Q: What is the target, and where does the binder sit?

A: It is acyl carrier protein from Mycolicibacterium fluoranthenivorans. The site is a mostly helical surface mixing hydrophobic and charged side chains.

Q: Here is the target: MSDTVKGMTATREEVLLAVRELIAERLEIPLAEVPPEAPLFELSGMDSLKLMHGMLLVEQRFGVTVDTNKAITVQTVQDLADLLLSSMEDN

And the starting 65-residue minibinder: MSKLSKKKERQLELAILLYKIVKRFLADNGKSIDEAVEKAKEAAEQLGIEFDEEEFKRRIESILN

How do they meet?

A: Binder helix 1 runs from target Phe41 past Met52 to Glu59, while helix 3 covers target Leu49 and His53. All structures and outcomes here are computed predictions, with no laboratory measurement behind them. Each round mutates the template, the best binder so far.

Q: Is Ile16→Val/Tyr19→Ala/Ile63→Val predicted to gain or lose affinity?

A: Predicted to lose a great deal. Alanine removes a ring that lies against target Met55 and Leu56, and both valines shorten interface side chains. The variant cannot be placed reliably, so contacts cannot assign blame.

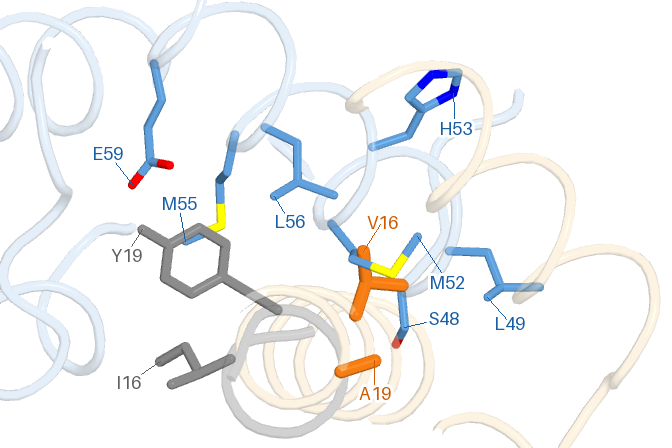
Tyr19→Ala and Ile16→Val overlaid on the earlier pose near target Met55, Leu56 and Glu59, with old side chains gray, new ones orange and target residues blue. In every panel, a dashed line is a polar contact in that particular model; the text counts only contacts that most of the models share.

Q: Would Lys3→Ile/Lys8→Gln/Ser62→Asp be a step backward?

A: No, a predicted step forward, and it becomes the template. Ile3 gains contact with target Pro39 and a backbone hydrogen bond to Gln75, while Asp62 hydrogen-bonds to target His53. Gln8 stays against target Phe41 but gives up the Glu42 salt bridge. No single mutation can be credited.

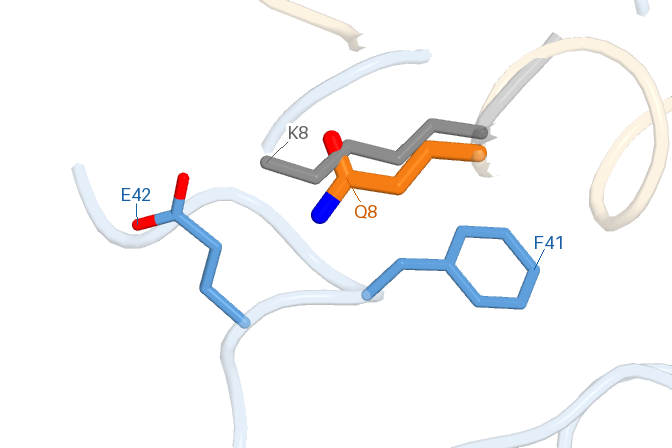
Lys8→Gln beside target Phe41 and Glu42.

Q: Is Glu13→Asp a help, a hindrance or neither?

A: Neither, by prediction, so the template stays. Glutamate only grazes target Ile72, so the shorter aspartate probably has little to lose.

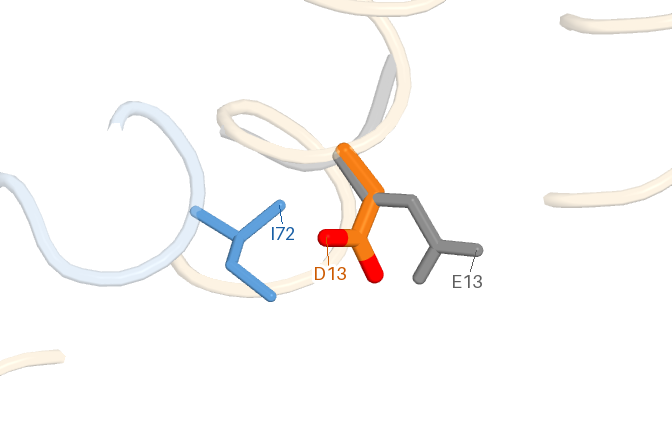
Glu13→Asp beside target Ile72.

Q: After Ile3→Asn/Tyr19→Val/Arg59→Tyr, is predicted binding lower or higher?

A: Essentially the same in the model, and none is kept. Asn3 loses most of its contact with the target. Val19 lacks tyrosine's hydrogen bonds but meets target Met52, Met55 and Leu56, and Tyr59 removes a positive charge near target Arg26 and Lys50. Gains and losses may cancel.

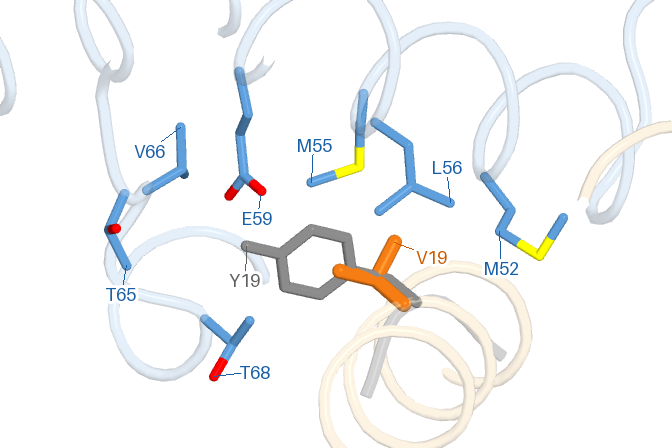
Tyr19→Val among target Met52, Met55, Leu56 and Glu59.

Q: Characterise the outcome of Gln11→Arg/Arg59→Leu.

A: Predicted binding is unchanged, as is the template. Arg11 keeps the hydrogen bond to target Ser48, which involves backbone. Leu59 still rests on target Leu49 and His53, perhaps trading a lost hydrogen bond for less charge repulsion.

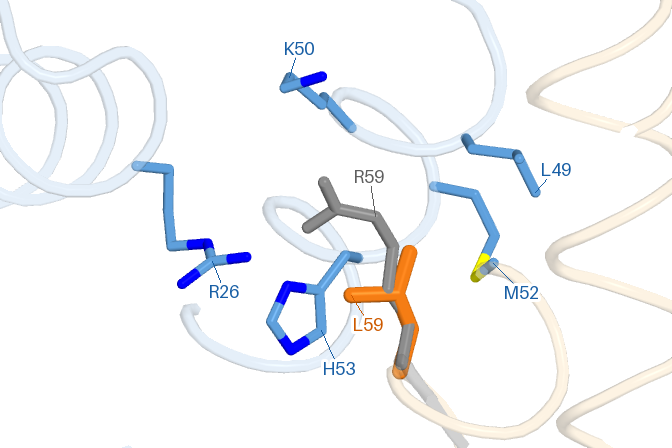
Arg59→Leu near target Leu49, Lys50 and His53.

Q: Is the Leu4→Met/Ile16→Val variant predicted to bind less well than the template?

A: No, better binding is predicted, and both carry forward. Met4 keeps target Gln75, Val16 keeps target Thr68, Ala71 and Ile72, and binder Glu13 now settles against that isoleucine. The smaller valine may allow a closer fit, though methionine could also contribute.

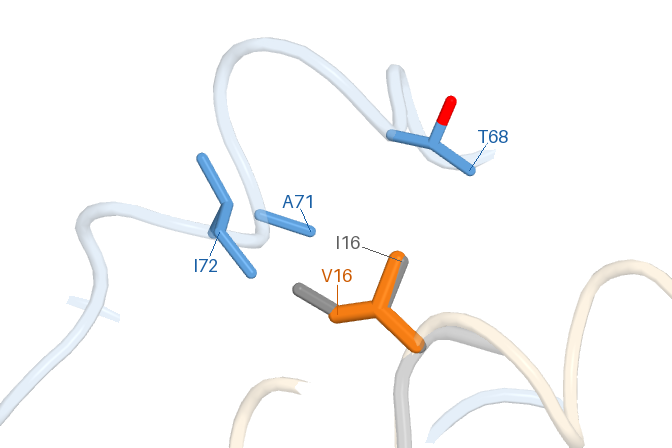
Ile16→Val against target Thr68, Ala71 and Ile72.

Q: Is Ile63→Val alone expected to gain or lose affinity?

A: Likely neither, and the template stands. Valine lets go of target His53 and Leu57 but retains Leu56 and the backbone hydrogen bond to Gln60. With both valines tolerated in other variants, Tyr19→Ala becomes the main suspect in the first round.

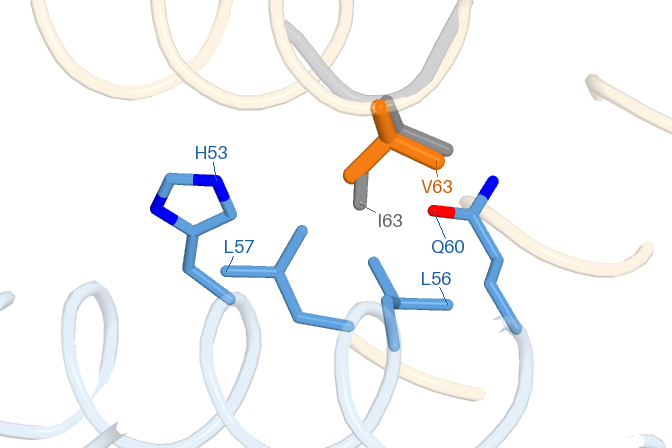
Ile63→Val near target His53, Leu56, Leu57 and Gln60.

Q: Would Leu14→Asp/Glu55→Asn/Asp62→Ala be a step backward?

A: Yes, predicted binding worsens sharply. Asp14 scarcely reaches target Ser48, Asn55 loses the salt bridge to target Lys50, and Ala62 cannot hydrogen-bond to target His53. Any of these losses could matter.

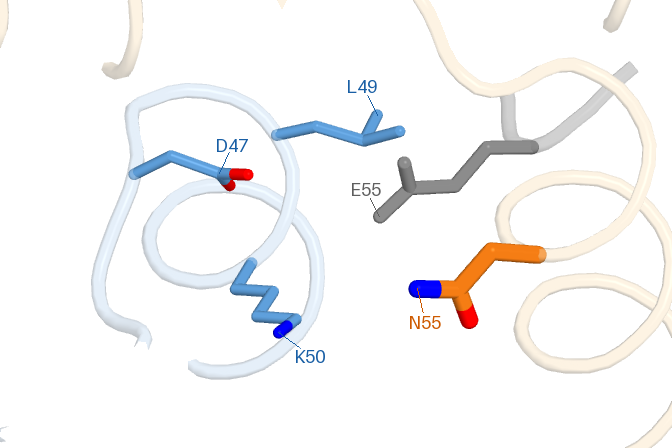
Glu55→Asn near target Asp47, Leu49 and Lys50.

Q: What is your verdict on Val16→Ser/Leu18→His?

A: A major hindrance, as modelled. Ser16 only brushes the patch around target Ile72, and His18 keeps target Met52 but loses Ser48 and Leu49. Polar side chains probably cover these largely greasy surfaces poorly.

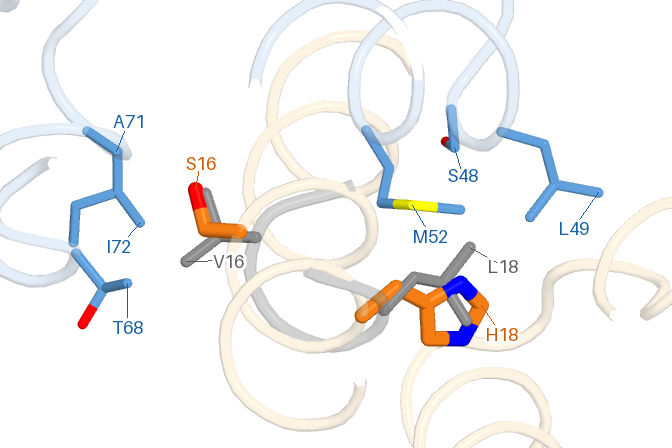
Leu18→His and Val16→Ser near target Leu49, Met52 and Ile72.

Q: After Leu14→Met/Phe51→Asp, is modelled binding lower or higher?

A: Predicted to be much lower. Met14 still meets target Ser48, Asp51 loses a faint touch on target Leu49, and binder Tyr19 loses target Val66. These changes hardly explain so large a drop; Phe51 might support the binder's own fold.

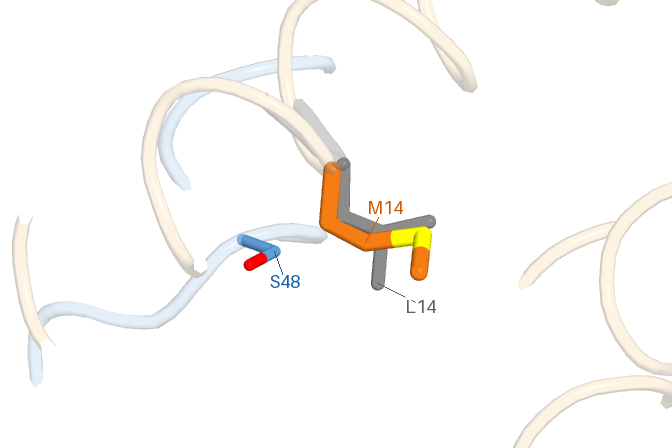
Leu14→Met beside target Ser48.

Q: How would you characterise Asp52→Met?

A: Computed binding is unchanged, so it is not adopted. Either side chain at this binder loop position merely skims target Leu49, so added hydrophobicity seems to have little to work on.

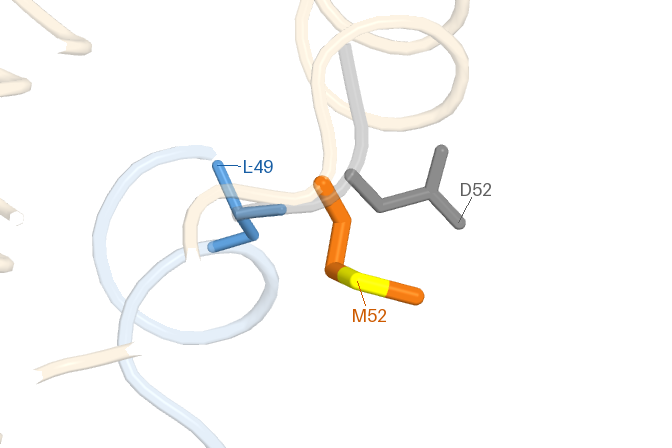
Asp52→Met beside target Leu49.

Q: Would the Tyr19→Phe variant be expected to bind less well?

A: No, better binding is expected, and it becomes the template. The ring still contacts target Met55, Leu56, Glu59, Val66 and Thr68, although hydrogen bonds to Glu59 and the Val66 backbone disappear. Burying a hydroxyl means stripping away its water, a cost those bonds may not repay.

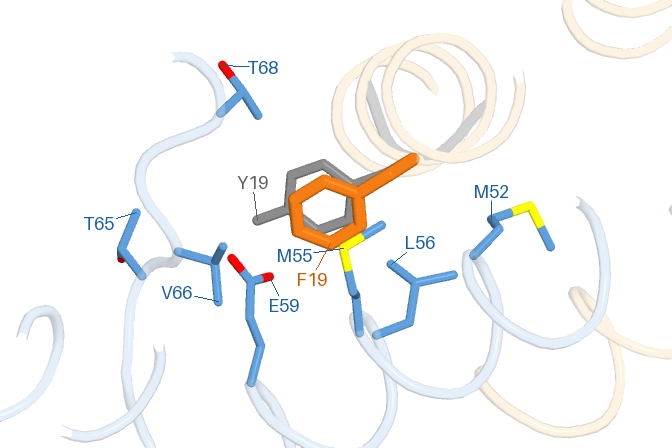
Tyr19→Phe among target Met55, Leu56, Glu59 and Val66.

Q: Assess whether Glu13→Tyr/Phe19→Trp gains or loses computed affinity.

A: It is predicted to lose affinity. Tyr13 keeps target Ile72, while Trp19 adds target Ala71 and a hydrogen bond to Glu59. Elsewhere, binder Glu55 loses its salt bridge. The bulkier ring may disturb the fit despite its added contacts, but its effect is not isolated.

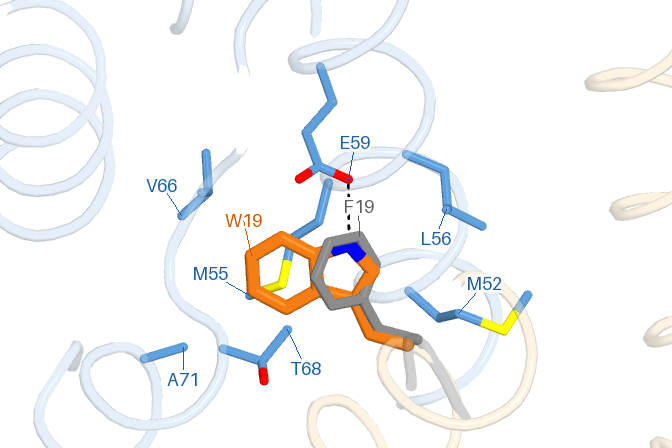
Phe19→Trp among target Met55, Glu59, Val66 and Ala71.

Q: Would Lys20→Pro be a step backward?

A: Yes, a large one in the prediction. Contact with target Thr68 vanishes, and binder Leu18 and Phe19 each lose some packing. Proline lacks the backbone hydrogen that a helix uses for bonding, so it probably distorts helix 1.

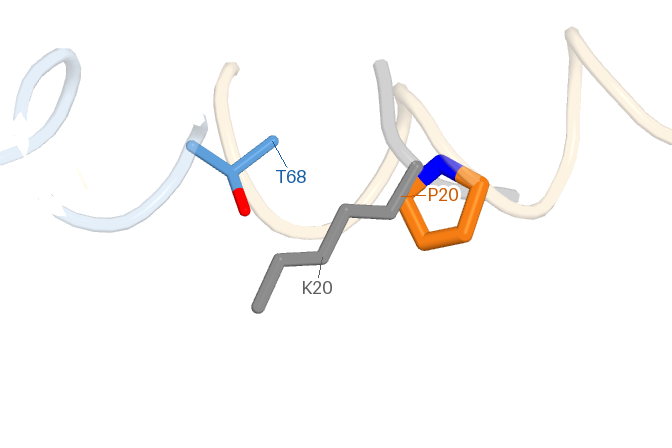
Lys20→Pro beside target Thr68.

Q: Does Phe19→Lys help, hinder or do neither?

A: It is predicted to hinder greatly. Lysine leaves the ring's patch, only grazing target Thr68 and Asn69, and the whole binder shifts. A charge seems unsuited to this hydrophobic spot, even with target Glu59 nearby.

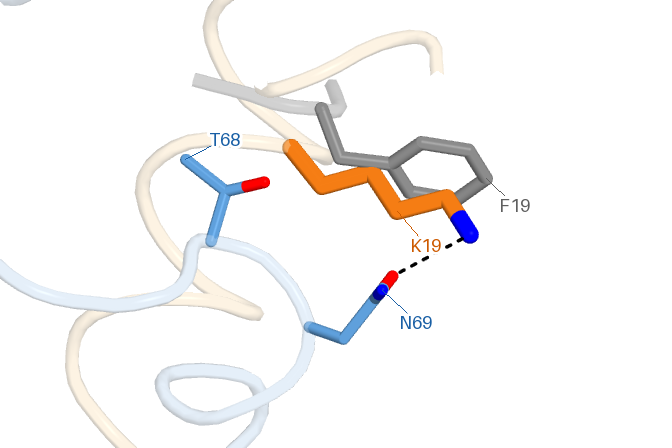
Phe19→Lys near target Thr68 and Asn69, with the old binder overlaid on the new pose.

Q: After Leu14→Met/Phe56→Leu/Arg59→Gln, is predicted binding lower or higher?

A: Far lower, as modelled. Met14 keeps target Ser48, but binder Leu56 and Gln59 both lose target Met52. The hydrogen bonds to target His53 and the salt bridge to Lys50 also go. Since other replacements for Arg59 are tolerated, losing the Phe56 ring is a plausible cause, though unproven.

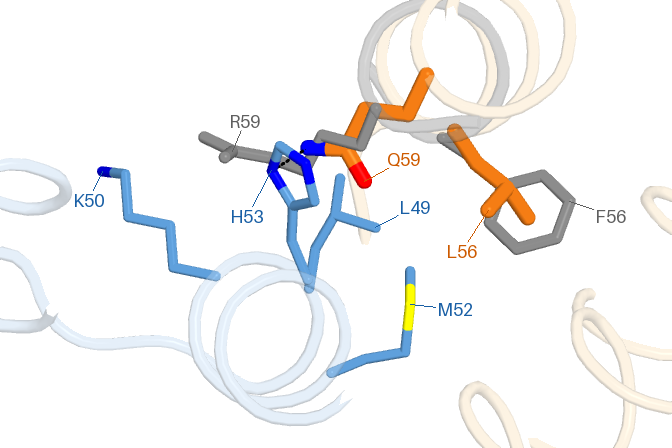
Arg59→Gln and Phe56→Leu near target Leu49, Lys50, Met52 and His53.

Q: Characterise the outcome of Met4→Ile/Arg59→Met.

A: Predicted binding is unchanged, and the template stays. Ile4 keeps target Gln75. Met59 covers the same stretch as arginine, from target Leu49 to His53, without the hydrogen bond, suggesting that packing matters more here than charge.

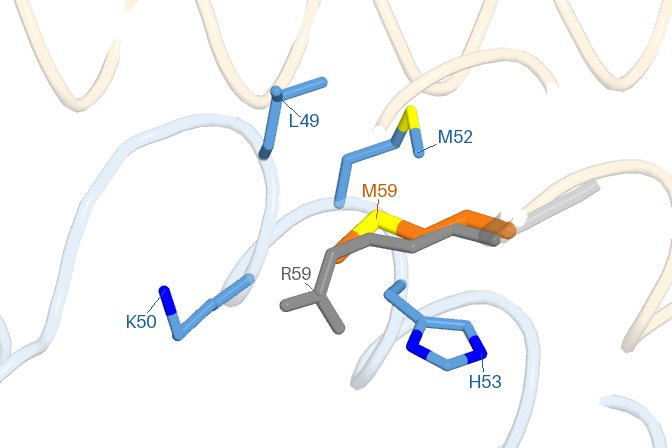
Arg59→Met near target Leu49, Lys50, Met52 and His53.

Q: Which design is best overall?

A: The one carrying Lys3→Ile/Leu4→Met/Lys8→Gln/Ile16→Val/Tyr19→Phe/Ser62→Asp. Its predicted binding is far better than the starting design's, and its interface is confidently modelled.

Its sequence is: MSIMSKKQERQLELAVLLFKIVKRFLADNGKSIDEAVEKAKEAAEQLGIEFDEEEFKRRIEDILN

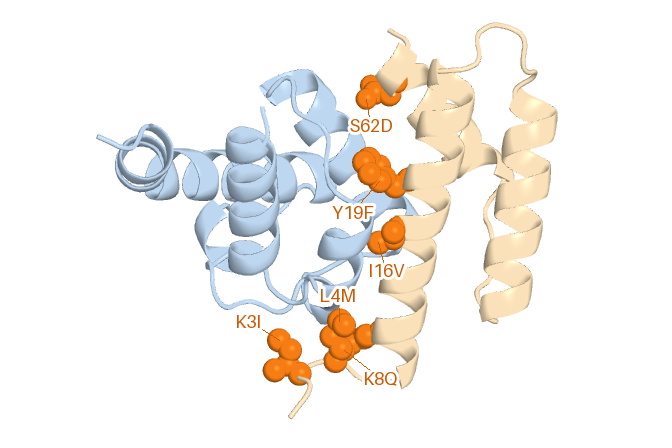
The final complex, with the target pale blue, the binder pale orange and side chains that differ from the start as orange spheres.

Q: What does this target want from a binder?

A: The predictions favor a hydrophobic face on helix 1: Phe19 against target Met55, Leu56 and Val66, a compact Val16 against target Ile72, and Leu18 over target Leu49 and Met52. On helix 3 they favor keeping aromatic Phe56, with acidic residues at 55 and 62 facing target Lys50 and His53. A hydrophobic residue at binder position 3 may add a hold near target Pro39. Apart from position 19, these preferences rest on combined mutations.

Binder positions 52, 59 and 63 appear more forgiving. The predictions disfavor proline within helix 1 and lysine at 19, and less certainly alanine or tryptophan at 19, polar residues at 16 and 18, and aspartate at 14 or 51.